Engineer: How does a nanobody grip a site that mixes exposed hydrophobic side chains with charged helices and an acidic loop? The target is a DUF4375 domain-containing protein from a Gammaproteobacteria bacterium.

Target sequence: MCAGGAFPATVGGRSKSSLAGKETPVDAALARALVEALQAEVNNGGFEQFFFNSAGDRTRETIEALSAIGAPHTASIVGRAAAKFPGGLPPEDRFARQRLLLDRVSPDSDAFSEEDAAFLEHREDLEALVSKYAG

Starting nanobody, numbered sequentially along the chain: QVQLVESGGGLVQAGGSLRLSCVVSGSSSSFLMMGWYRQAPGKQRELVAAIELNDGSFYVDSVKGRFTISKDNAKKTVYLQMNSLKPEDTADYFCNLRPGGLHSTNVWGQGTQVTVSS

Backbone model:
């Protein structure tokens, strides 16, 4: 089951162009799309919004993209937020993830206060890192 | 300031129906969603149903097919229609509003008691 759901709605112009099937580098267009979606959601409504919306479908890939572009601090922030879900990672299935978020993870909308604050310090310049990675 | 007022709780026989209402008052901002939670004595509060601004709805498995969440934007009211009630539905029912956005805080109602007798 390599296709873990229907997620391309958040990836502008994406392509699964890995020819080797085992790739260390993240595709530059995919990395840009994942990082931009993360920024749009967290800057607007915090990690609760990110996990509620479609961008959260690809949380693992988003963490990988952040590491690949040279943003390990931000990758760590996203990882800590993700670890608050049972099993250590949010479900890829959006409705399952939304139910857990509302019921268990953040019923009072305060589960991610520390991660939101850390992300919004903007310690790493994600736009610059993505642009450099893409070429 | 947003406030939530629930009504419609009470005593009902098993198999019966109740309709809960949650009226939103005060100056409103946009919200991500509203919902109903319940808490039985000695138990953790749990989600029952939620409705998004754009009408998407969510239900826990134990109430699917029996409960319906809906809203009336003109009346600023969210409803929970509860059919085929069971004794295990006995709980305090709380309305919840999630405004969304950074630094926002959920708003909770005071609760309305539902008691389902055998």
């Amino acid at each position: 089951m390599c296709a873990g759901g229907a997620f391309p709605a958040t990836v502008g112009g994406r392509s699964k162009s890995s020819l080797a099937g085992k790739e260390t580098p993240v595709d530059a267009a995919l990395a840009r799309a994942l990082v931009e979606a993360l920024q749009a959601e967290v800057n607007n409504g915090g990690f609760e919004q990110f996990f509620f919306n479609s961008a959260g479908d690809r949380t693992r890939e988003t963490i990988e993209a952040l590491s690949a572009i040279g943003a390990p601090h931000t990758a760590s922030i996203v990882g800590r937020a993700a670890a608050k879900f049972p099993g250590g990672l949010p479900p890829e299935d959006r409705f399952a993830r939304q139910r857990l978020l509302l019921d268990r993870v953040s019923p009072d909308s305060d589960a991610f206060s520390e991660e939101d604050a850390a992300f919004l310090e903007h310690r790493e310049d994600l736009e610059a890192l993505v642009s450099k990675y893409a070429g | 300031q947003v406030q939530l007022v629930e009504s419609g709780g009470g005593l009902v026989q098993a198999g019966g129906s109740l309709r809960l209402s949650c009226v939103v008052s005060g100056s409103s901002s946009s919200f991500l969603m509203m919902g109903w939670y319940r808490q039985a004595p000695g138990k953790q509060r749990e989600l029952v149903a939620a409705i998004e601004l754009n009408d998407g709805s969510f239900y826990v498995d134990s109430v699917k097919g029996r409960f319906t969440i809906s809203k009336d934007n003109a009346k600023k009211t969210v409803y929970l229609q509860m059919n085929s009630l069971k004794p295990e539905d006995t709980a305090d029912y709380f309305c919840n509003l999630r405004p969304g956005g950074l630094h926002s805080t959920n708003v909770w109602g005071q609760g309305t008691q539902v008691t389902v007798s055998s």

Analyst: Every structure and outcome here is a prediction, with no measured affinity behind it. Initially, binder L32, M33, E52 and F58 gather around target F52. In CDR3, binder R98 pairs with target E48 and, along with binder N106, hydrogen-bonds to the target loop spanning S106 to D110. Each variant is compared with its parent, the best design so far.

Engineer: What does G56→S + L102→V do?

Analyst: It comes out far behind in the prediction, with no reliable placement on the target. Binder G56 in CDR2 has no lasting contact, while binder L102 in CDR3 rests against target N44, G45 and L120. Valine may be too short to reach them, though either change could be responsible.

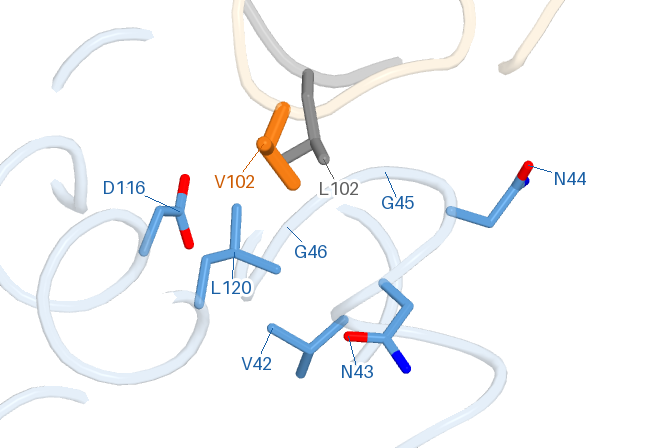
Binder L102→V near target N44, G45 and L120, with the old side chain gray, the new one orange and target residues blue. Each close-up shows one of several predicted models, with close polar atoms joined by dashes; the text goes by what most predictions agree on, which may be fewer bonds.

Engineer: And R98→K?

Analyst: Predicted affinity is far lower, and the pose is uncertain. Arginine forms a salt bridge with target E48, touches target L102 and hydrogen-bonds to target S109 and the backbone of S106 and P107. Lysine keeps the charge, but its smaller head may not sustain that network in this parent.

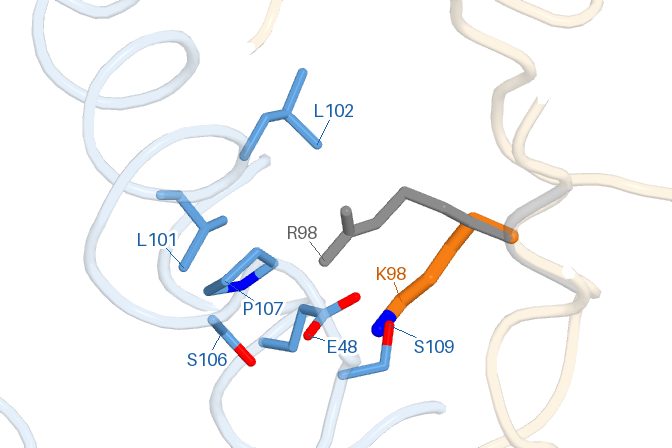
R98→K overlaid on the parent's pose, near target E48, S106, P107 and S109.

Engineer: How about L32→P + N96→T?

Analyst: It is far inferior by the score and finds no dependable pose. Binder L32 in CDR1 lies against target F52, while N96 in CDR3 only grazes target P107. Proline could distort CDR1, but its effect is not isolated.

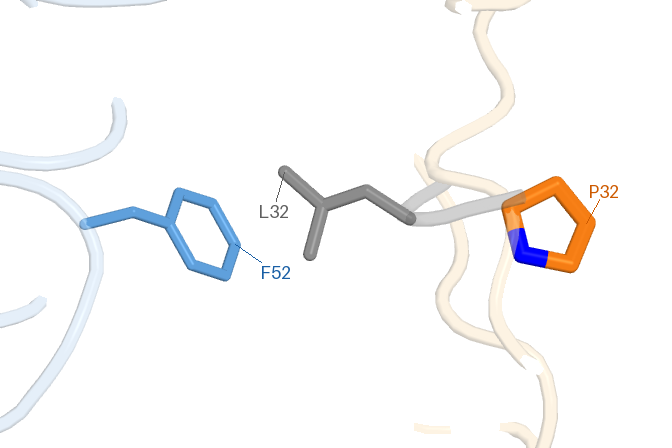
L32→P overlaid on the parent's pose, beside target F52.

Engineer: What happens with A50→E + R98→Y?

Analyst: It falls far behind in the prediction, without a credible docking. Tyrosine cannot replace arginine's salt bridge to target E48. In CDR2, glutamate puts a charge where alanine brushes the hydrophobic target L102. Either could be costly.

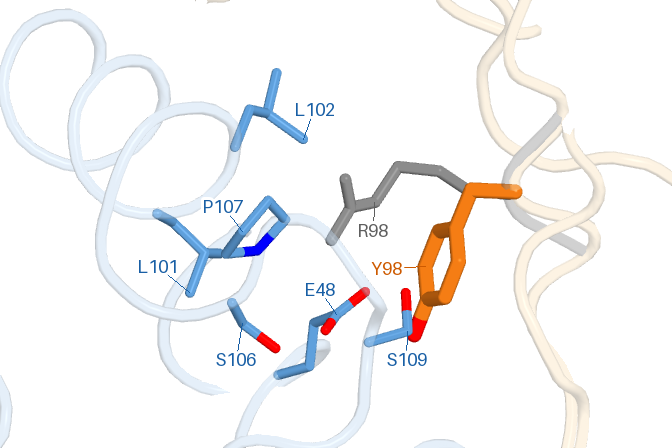
R98→Y overlaid on the parent's pose, near target E48, L102 and S109.

Engineer: And G100→V, in CDR3?

Analyst: Predicted affinity is much lower, and no clear pose emerges. This glycine has no steady partner, so contacts don't explain the result. The loop may need a backbone shape that branched valine disfavors.

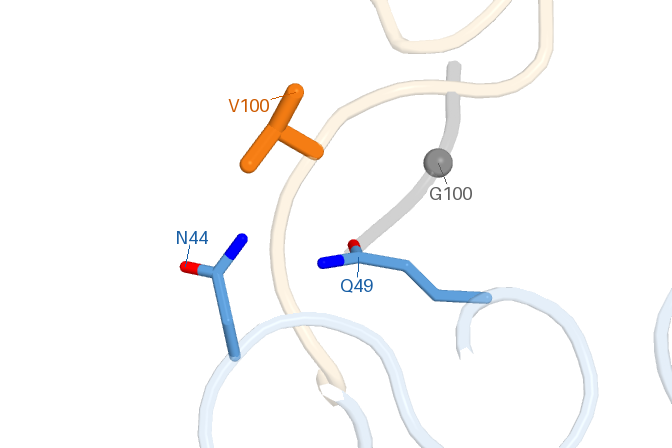
G100→V near target N44 and Q49.

Engineer: What about M33→A, in CDR1?

Analyst: It is superior by the score and becomes the parent. Methionine touches target F52 and L102, and alanine keeps only F52, while neighboring binder L32 gains target Q49. Less bulk may let CDR1 settle more comfortably.

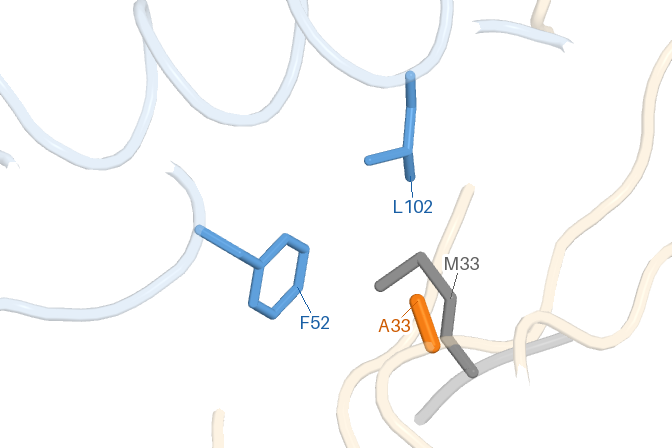
M33→A beside target F52 and L102.

Engineer: How does L32→E + N106→G fare?

Analyst: It comes out far behind in the prediction, with its placement unresolved. Glutamate brings charge to where leucine meets target Q49 and F52. Glycine removes the asparagine that bonds to target S109 and the P107 backbone, and may loosen CDR3. Their effects can't be separated.

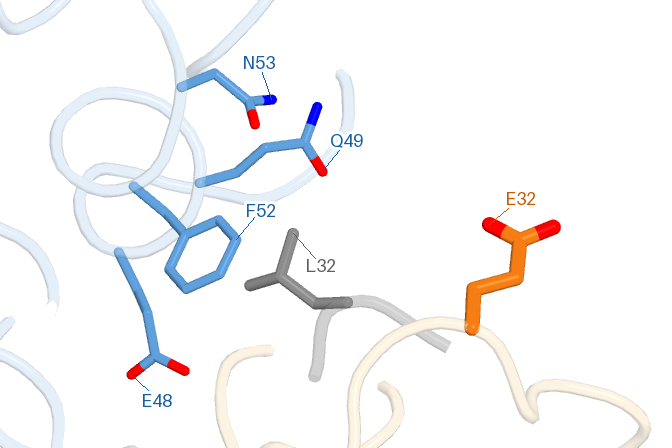
L32→E overlaid on the parent's pose, near target E48, Q49 and F52.

Engineer: And E52→L, in CDR2?

Analyst: Predicted affinity is lower. Leucine keeps the contact with target F52 and adds target F95, but gives up glutamate's hydrogen bond to target Q98. Binder F58 also loses target F52. Extra hydrophobic surface apparently doesn't repay those losses.

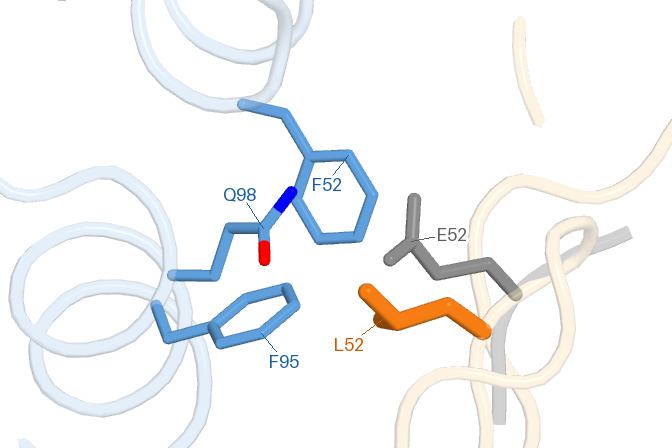
E52→L among target F52, F95 and Q98.

Engineer: What of E52→L + F58→G?

Analyst: That is far inferior by the score, with no trustworthy pose. In the parent, F58 in CDR2 spans target F52, F95, Q98, R99 and L102. Since E52→L alone costs less, stripping this side chain probably adds to the damage.

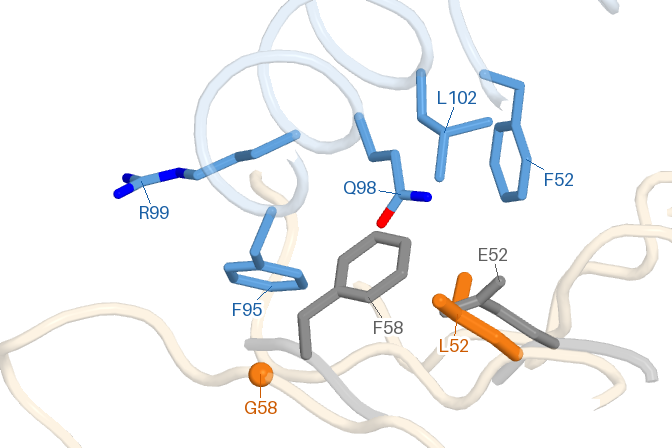
E52→L + F58→G near target F52, F95, Q98, R99 and L102.

Engineer: What does T105→R + N106→A do in CDR3?

Analyst: It comes out far ahead in the prediction, and both changes carry forward. Threonine has no regular partner, whereas arginine forms a salt bridge with target D110. Alanine trades asparagine's bonds to target P107 and S109 for close contact and a backbone-to-backbone hydrogen bond with target D108. Binder W108 gains target P107 and D108, although binder F58 loses target F52. Complementary charge and a closer fit to the acidic loop plausibly help, but neither change earns the credit alone.

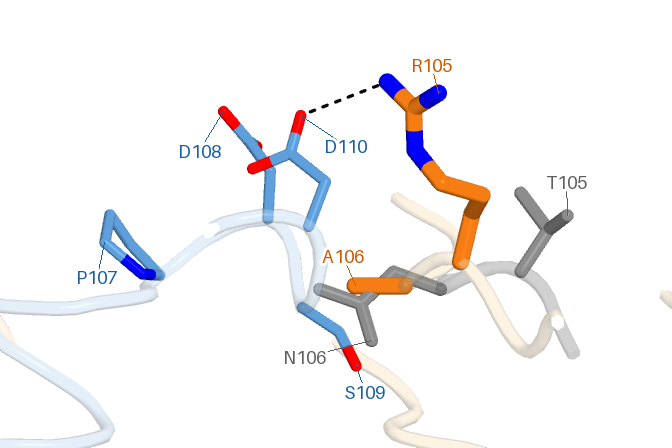
T105→R + N106→A along target P107, D108, S109 and D110.

Engineer: And R98→K + H103→F?

Analyst: Predicted affinity is higher, making this the parent. Histidine in CDR3 has no persistent contact, while phenylalanine lies against target D116, A117 and L120. Lysine retains the salt bridge to target E48 and bonds to target S106, P107 and S109. Binder L32 also gains target E48, and binder N96 bonds to the target P107 backbone. Lysine alone does badly in the starting design, so the phenylalanine may compensate, or the intervening changes may accommodate it.

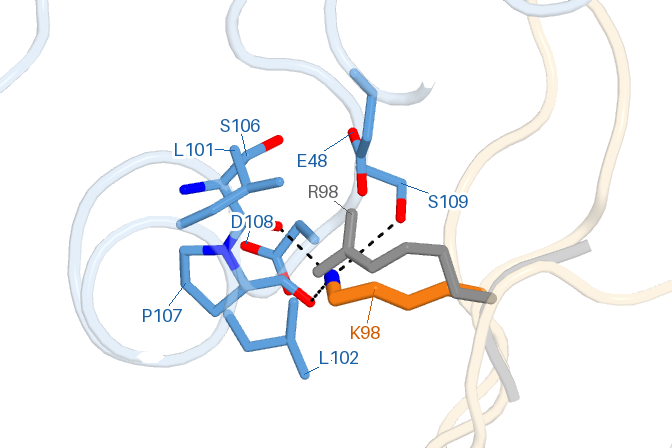
R98→K near target E48, L102, S106, P107 and S109.

Engineer: How about F58→Y + K98→F?

Analyst: It is far inferior by the score. Tyrosine exchanges contacts with target Q98 and L102 for packing and a hydrogen bond with target R99. Phenylalanine at 98 touches target E48, F52, L101 and L102, but lysine's salt bridge and hydrogen bonds disappear. That lost polar network is the likelier cause, though tyrosine may contribute.

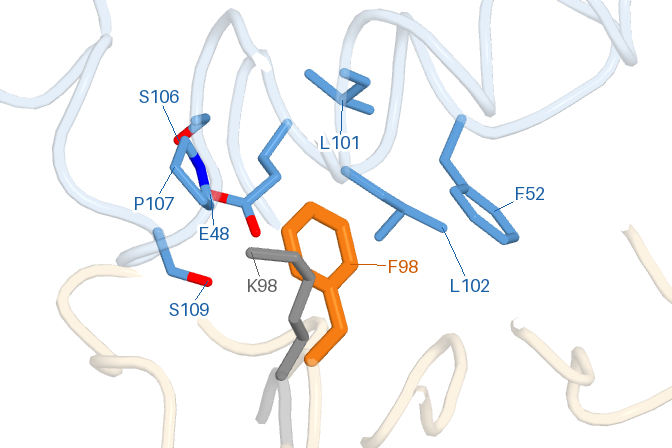
K98→F among target E48, F52, L101 and L102.

Engineer: What happens with G101→N, in CDR3?

Analyst: Predicted affinity is about level, so the parent stays. Glycine skims target N44 and G45, and asparagine finds no stable partner. A few contacts appear elsewhere without evident benefit.

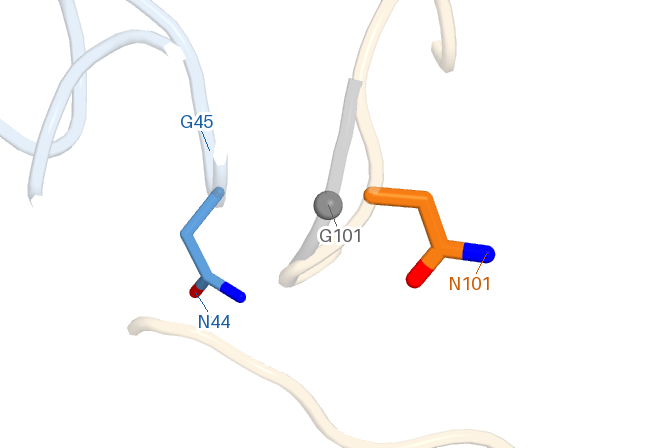
G101→N near target N44 and G45.

Engineer: And F58→I?

Analyst: It comes out ahead in the prediction and is kept. In this parent, phenylalanine touches target Q98 and L102, whereas isoleucine meets target F52, Q98 and R99. A compact, branched hydrophobic side chain seems to fit this helical surface better.

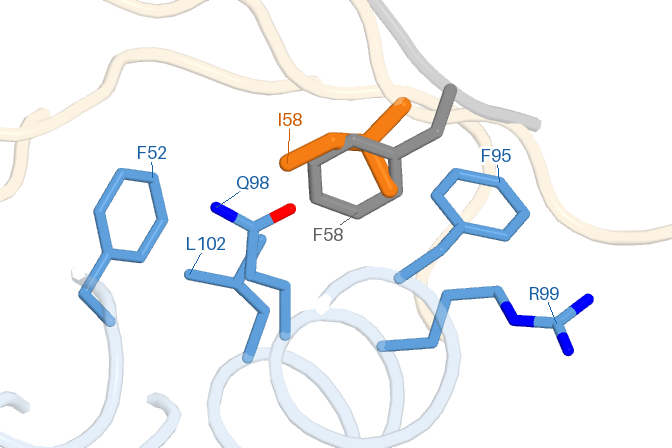
F58→I among target F52, Q98, R99 and L102.

Engineer: What about A50→V + A106→S?

Analyst: It is inferior by the score. Valine presses against target L102, which alanine only brushes. Serine keeps the target D108 contacts and adds hydrogen bonds to target P107 and S109. However, binder L32 loses target E48 and Q49, and binder E52 loses a salt bridge with target R94. The local gains may shift the binder at the expense of the wider fit.

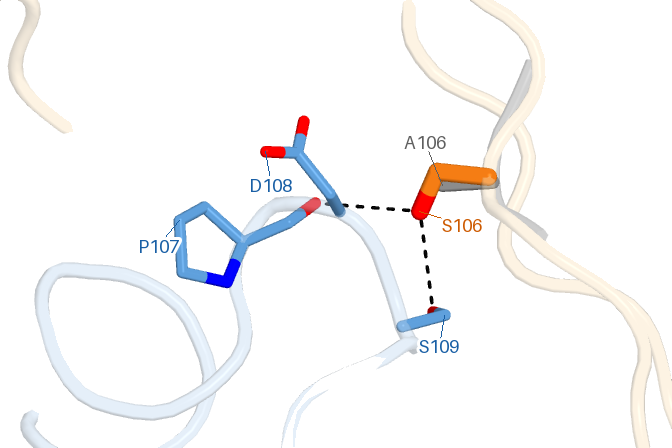
A106→S beside target P107, D108 and S109.

Engineer: Which design is best overall?

Analyst: The one carrying M33→A + F58→I + R98→K + H103→F + T105→R + N106→A. Its predicted affinity is far higher than the starting design's, and its interface is modelled with confidence.

Final sequence: QVQLVESGGGLVQAGGSLRLSCVVSGSSSSFLAMGWYRQAPGKQRELVAAIELNDGSIYVDSVKGRFTISKDNAKKTVYLQMNSLKPEDTADYFCNLKPGGLFSRAVWGQGTQVTVSS

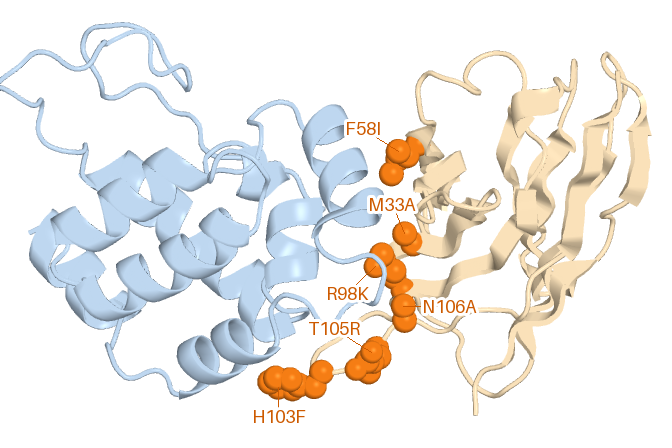
The final complex, with the target pale blue, the binder pale orange and side chains that differ from the start as orange spheres.

Engineer: So what does this target want from a binder?

Analyst: Around target F52, the predictions favor hydrophobic side chains of fitting size: leucine at binder 32, alanine at 33 and isoleucine at 58, with glutamate at 52 to reach polar neighbors. They favor a positive hydrogen-bond donor at binder 98 facing target E48, and arginine at 105 together with alanine at 106 along the acidic loop. Binder L102 and F103 cover the patch around target L120.

The framework contributes too, although no variant tests it. Binder Y37, R45 and L47 meet target L102 to R104, binder D61 pairs with target R99, and binder W108 meets the loop.

The predictions argue against leucine at binder 52 and valine at 100. From paired changes, and so less certainly, they also disfavor aromatics at 98, proline or glutamate at 32, glycine at 58 and larger residues at 50. A new contact is worth weighing against whatever it displaces elsewhere.